User: The target is a bacterial acyltransferase.

Target sequence: MQIGRGTLLPKVEVTWPHQVSLGEECVLEPGIFFKFDGIHAPGPSIVVHDRVFLGAGCEFNVRRRVELGDDCLIASGCKFIDHDHGTARRDLPMRQQLEGAEAPILLGADVWLGVNVVVLKGVTIGPGAIVAAGAVVTKSVPEFEIWGGIPARKLGTRP

Starting minibinder: GEIVYKVKLIPHDPDDKDVKILIIGGKEIEVDPKKDYIVSEEGLDKVVDFLYKNDYRMIIEQKEAEPNDEILN

Structure prediction before any mutation:
Amino acid sequence: MQIGRGTLLPKVEVTWPHQVSLGEECVLEPGIFFKFDGIHAPGPSIVVHDRVFLGAGCEFNVRRRVELGDDCLIASGCKFIDHDHGTARRDLPMRQQLEGAEAPILLGADVWLGVNVVVLKGVTIGPGAIVAAGAVVTKSVPEFEIWGGIPARKLGTRP
Amino acid sequence: GEIVYKVKLIPHDPDDKDVKILIIGGKEIEVDPKKDYIVSEEGLDKVVDFLYKNDYRMIIEQKEAEPNDEILN
């Protein structure tokens, strides 16, 4: 587990420490879950860059990759889920279908996610974008846009 | 003070009752999921190996070493 200068690690949960990289001068609140659930690999697959704020109870549920750029503001309870279970077989319980889609989640610099935002597989959120509290992000968000709702849709653009 | 890590090692499956052994600092430790362990930065490598082999997760917190800490390497 890599921890940059000026970043203090509060009480958090980690399945695979080598999969987690925290940059410099980050602020983490307690109760964050860094859950890597993919195949064993060198890592890192959960990458937080510099001066990122992670609010209490955020969860990274990762099989492939989640990356947060510099200066992101991630409010409490946000979830990043980069994979699905397999659903193609109706004759097999989904808990036994491990071949679900995986696609990385990428946030640019200076992204603001409100409280309890869910970001799903394959989403890129461009630099300076804002996602309103409670949104479920199923499609990529262009830079400087403001999105919200379930599923998230464009509400506006920063000035 | 020296930077160390306080860890709790918890099975993913709550019904897993098997005794699991952590090999660290030349010792074999019967892991108690309710117990906190103090490990060095080097000791974390041994903990990572244990998590992988036994399907365990970890609660971790960075702290400064205290005089009475039993630090596992």

Model: Every structure and binding effect here is computed, not measured.

User: With the starting binder as the template, what does the swap I60->D do?

Model: It is expected to hurt. Binder I60, on strand 5, rests against target L9 and pairs backbones with target V12. With aspartate, the binder cannot be placed reliably, probably because a charge suits this greasy spot poorly.

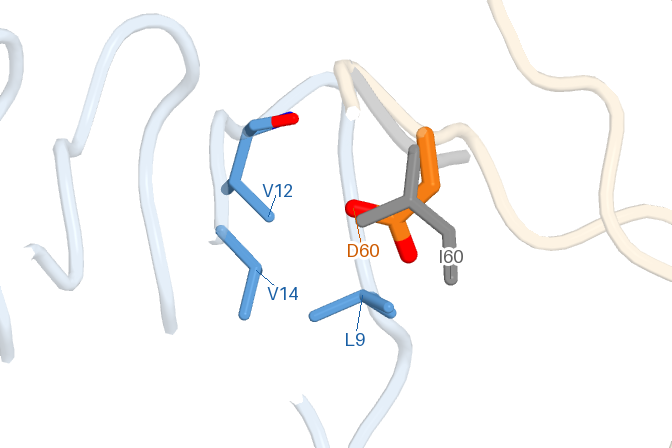
I60->D overlaid on the template's pose near target L9, V12 and V14, with the old side chain gray, the new one orange and target residues blue. The close-ups each come from a single predicted structure, whose polar contacts are dashed; the text goes by what most predictions agree on, which may be fewer bonds.

User: What about Y52->F in helix 1?

Model: No real change is expected, so the template stays. Either ring lies against target W16 and H40, suggesting the hydroxyl adds little.

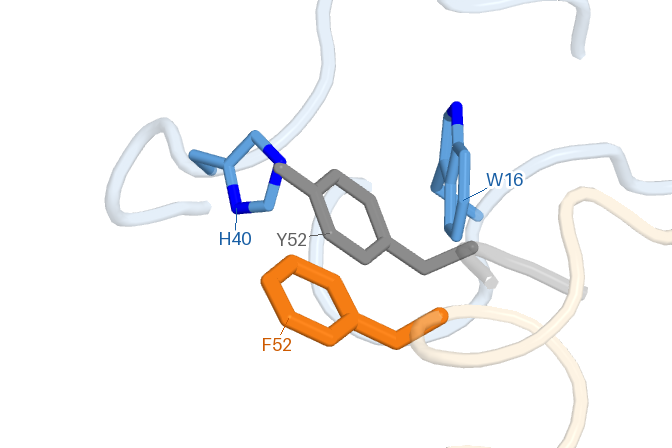
Y52->F beside target W16 and H40.

User: And E61->H on strand 5?

Model: Predicted binding holds steady. Histidine touches target P10 and K11 just as glutamate does, so the negative charge seems dispensable.

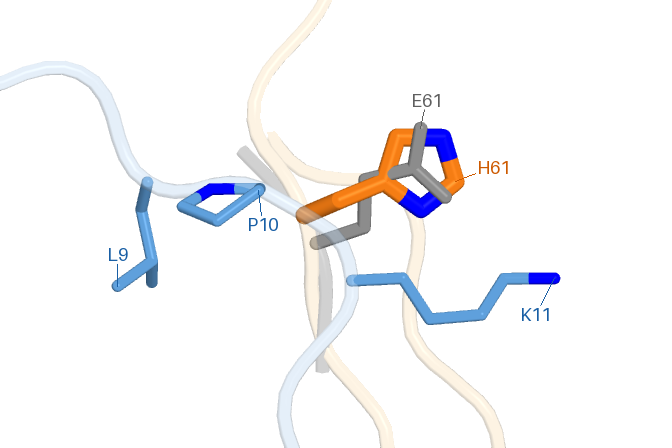
E61->H beside target L9, P10 and K11.

User: Suppose a candidate combines I59->R and I60->V.

Model: The pair is expected to be neutral and is not kept. Arginine trades contact with target K11 for a salt bridge to target E13, while valine preserves the contacts with target L9 and V12. Binder Y5 also reaches target I3, without any net benefit.

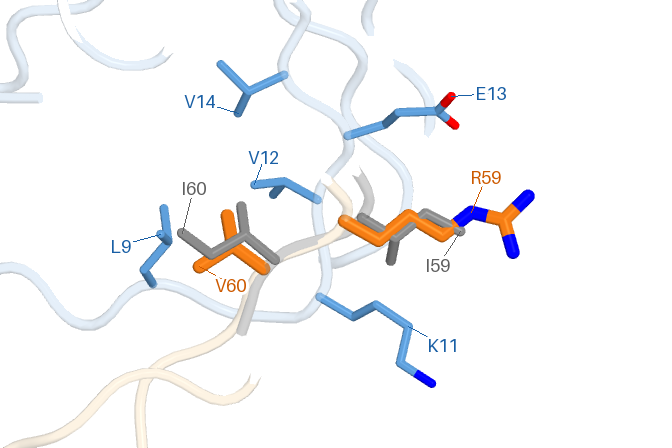
I59->R and I60->V near target L9, K11, V12 and E13.

User: How does I60->T fare?

Model: This swap is expected to hurt. The template's fit against target L9 and V12 gives way to an uncertain placement. Threonine is shaped much like valine, so its polar hydroxyl is the likely problem.

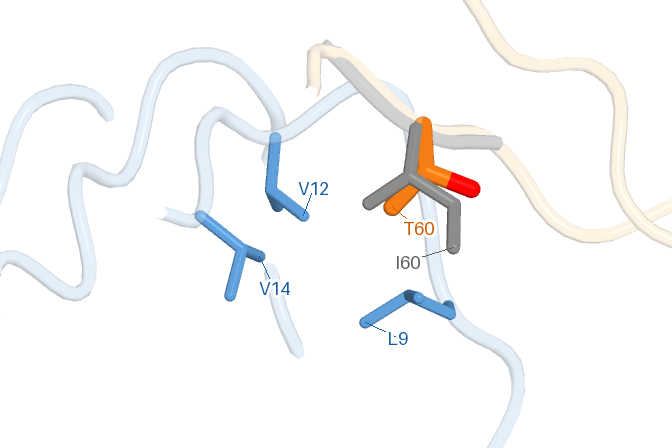
I60->T near target L9, V12 and V14.

User: What happens with D55->E?

Model: It is expected to help greatly, and this candidate becomes the template. The aspartate, in a binder loop, has no lasting target contact, whereas glutamate lies against target W16. Its extra methylene plausibly supplies the reach to that broad ring. Binder Y5 also gains contact with target I3.

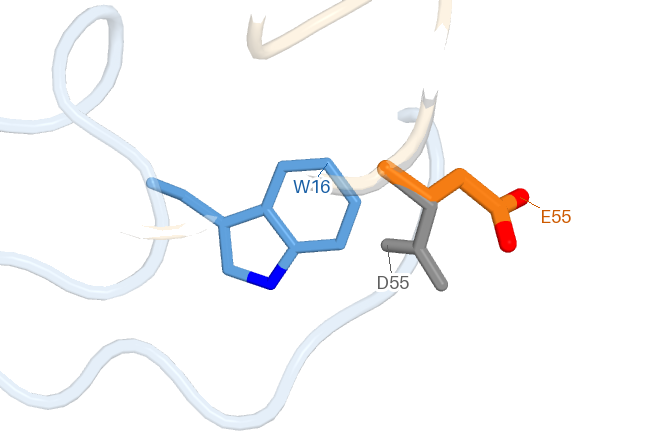
D55->E beside target W16, with the old binder overlaid on the new pose.

User: What of R57->E with E61->P?

Model: Together they are expected to hurt badly. In the template, R57 forms a salt bridge with target E13 and touches target T15, while E61 meets target P10 and K11. The candidate has no dependable docking position. Charge repulsion or proline distorting the strand could be responsible, but the two effects cannot be separated.

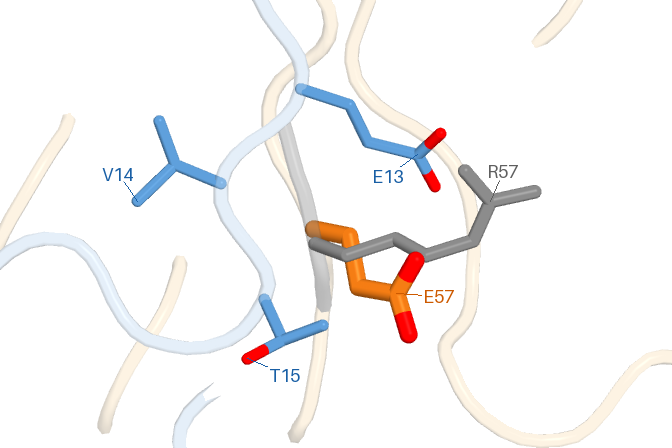
R57->E overlaid on the template's pose near target E13, V14 and T15.

User: And M58->F on the same strand?

Model: Phenylalanine is expected to hurt. It keeps methionine's backbone hydrogen bond to target V14 and contact with target P17, and adds packing against V14. However, binder Y5 loses target I3 and L9, perhaps because the rigid ring shifts how the binder sits.

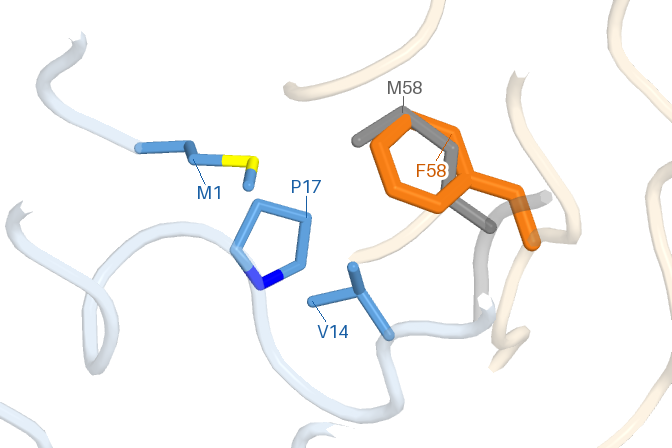
M58->F among target M1, V14 and P17.

User: What does I60->M do?

Model: It is expected to hurt a great deal. Methionine retains the contacts with target L9 and V12 and adds target M1 and V14. Binder Q62 gains target L8, while binder Y5 loses target L9. These contacts hardly explain so large a drop; the strand may prefer a side chain that is both nonpolar and beta-branched.

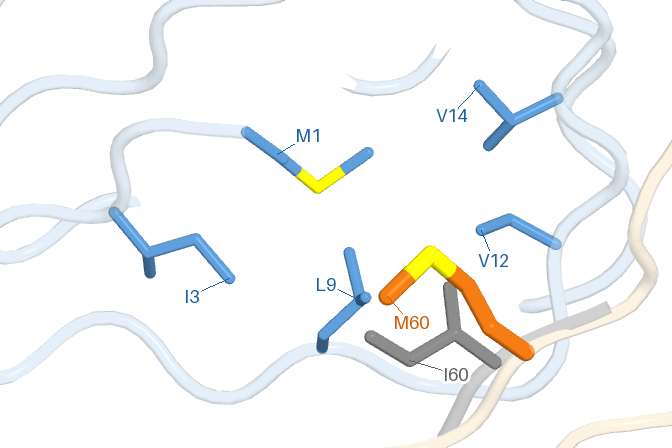
I60->M among target M1, I3, L9, V12 and V14.

User: How about R57->K with I60->V?

Model: Expected binding is about the same, and the template stands. Lysine keeps the salt bridge to target E13 and the contact with target T15. Valine holds target L9 and V12 and also touches target M1. Each swap conserves the original chemistry, which probably explains the tolerance.

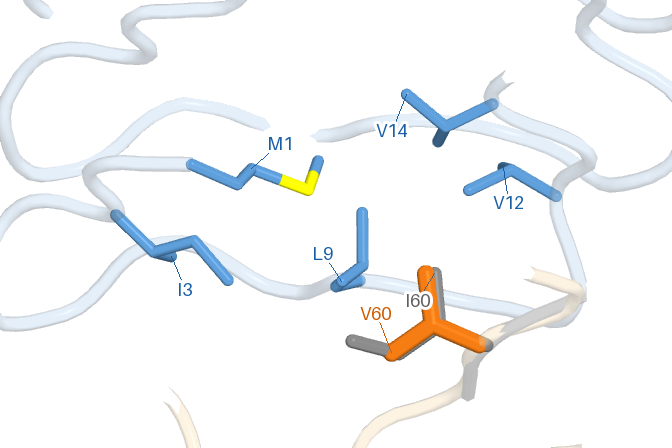
I60->V among target M1, I3, L9, V12 and V14.

User: And D16->G together with L51->A?

Model: This candidate is expected to help substantially and takes over as the template. Binder loop position 16 has no stable target contact before or after, and helix position 51 touches target P17 either way. Elsewhere, binder Y52 gains target A41, and binder M58 gains target M1. A smaller side chain may let the helix settle closer, or glycine may relax the loop, but neither swap can be credited alone.

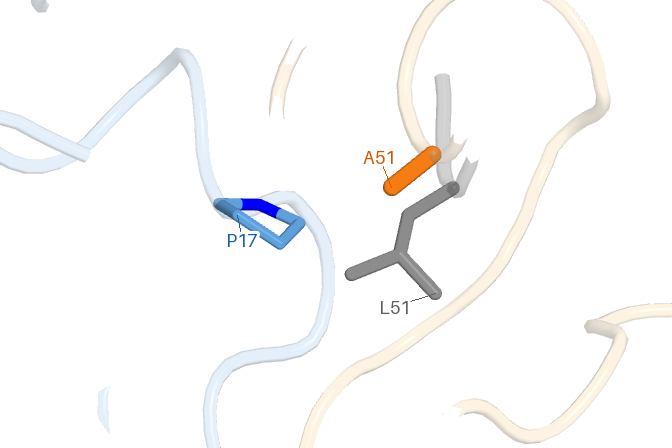
L51->A beside target P17.

User: What comes of Q62->V on strand 5?

Model: Valine is expected to hurt severely. It still pairs backbones with target L9 and touches both that residue and target L8, but it cannot make glutamine's side-chain hydrogen bond to the L9 backbone. Binder Y5 also loses target L9. The amide probably helps fasten this end of the strand.

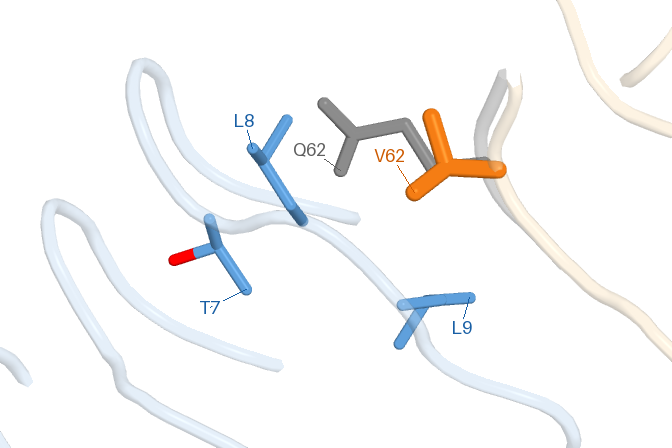
Q62->V near target T7, L8 and L9.

User: What if the swap is M58->I?

Model: Little difference is predicted, so methionine stays. Isoleucine keeps the backbone bond to target V14 and the contact with target P17, leaning on target V14 in place of M1. Being more compact than phenylalanine, it may fit more easily.

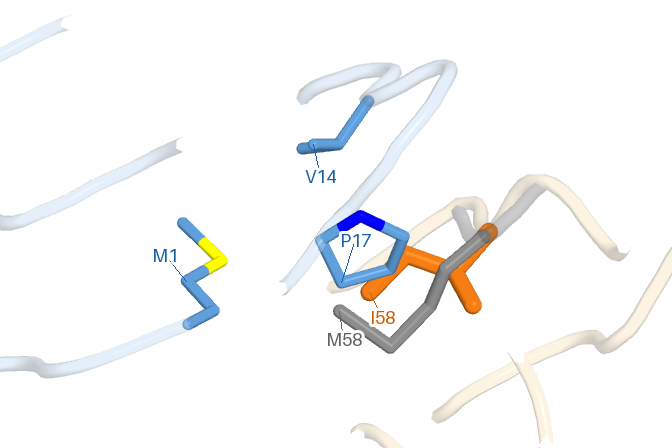
M58->I among target M1, V14 and P17.

User: How do H12->M and Y56->Q fare together?

Model: They are expected to hurt. At binder loop position 12, methionine still touches target T15 and W16 but lacks histidine's hydrogen bond to the T15 backbone. Binder position 56 only grazes the target and no longer brushes W16, while binder Y52 loses target A41. The missing hydrogen bond is a plausible cause, though neither swap is tested alone.

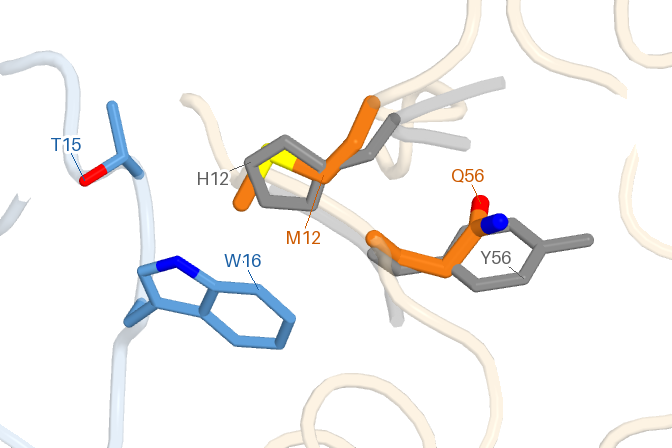
H12->M and Y56->Q near target T15 and W16.

User: And L44->M with E61->R?

Model: These are expected to neither help nor hurt, and are not carried forward. Binder helix position 44 loses its faint contact with target M1 and I3. Arginine keeps glutamate's contact with target K11 and adds target P10, again suggesting that charge matters little there.

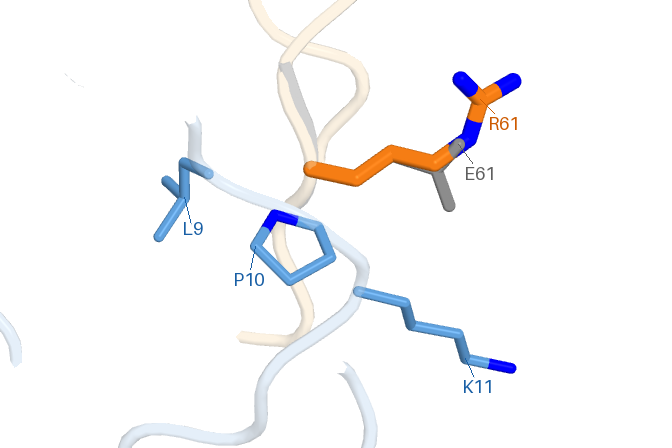
E61->R beside target L9, P10 and K11.

User: What about Y52->Q with Y56->F?

Model: Predicted binding is essentially unchanged, so the template remains. Glutamine keeps target H18 but gives up target H40 and A41, including a backbone hydrogen bond to H40. Phenylalanine skims target T15 and P17 and loses the light touch on W16. The contacts do not explain why these losses cost so little.

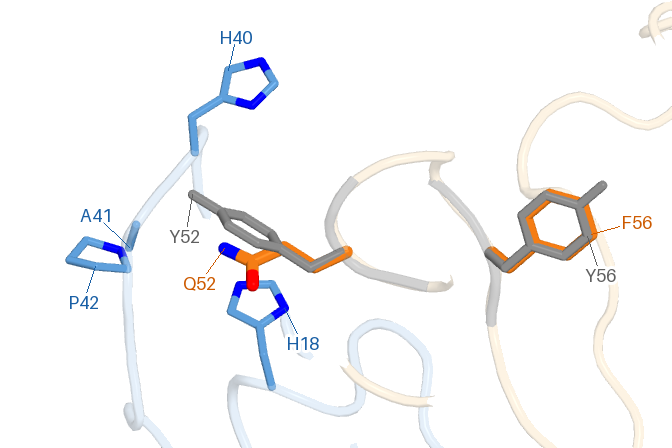
Y52->Q and Y56->F near target H18, H40, A41 and P42.

User: Which design comes out best overall?

Model: The template carrying D16->G, L51->A and D55->E, which is predicted to bind far better than the start and has a confidently modelled interface.

Its sequence: GEIVYKVKLIPHDPDGKDVKILIIGGKEIEVDPKKDYIVSEEGLDKVVDFAYKNEYRMIIEQKEAEPNDEILN

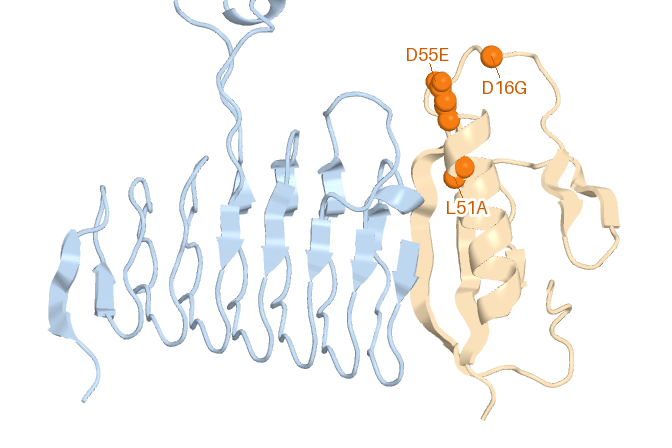
The final complex, with the target pale blue, the binder pale orange and the side chains changed from the start as orange spheres.

User: So what does this target want from a binder?

Model: The predictions favor a strand whose positions 58, 60 and 62 pair backbones with target V14, V12 and L9. Along that binder strand, they favor arginine or lysine at 57 facing target E13, methionine or isoleucine at 58, isoleucine or valine at 60, and glutamine at 62 for its extra hydrogen bond. Binder positions 59 and 61 appear more permissive.

Beyond the strand, they favor glutamate at 55 to reach target W16 and, less certainly, histidine at 12 to bond with target T15. Binder V48 and A51 cover target P17, with the alanine supported only alongside binder G16. Binder Y5 covers target I3 and L9, while binder position 52 seems not to need a ring.

The swaps to avoid are aspartate, threonine or methionine at 60, phenylalanine at 58, valine at 62, and glutamate at 57 combined with proline at 61. Extra nonpolar contact alone does not reliably improve predicted binding.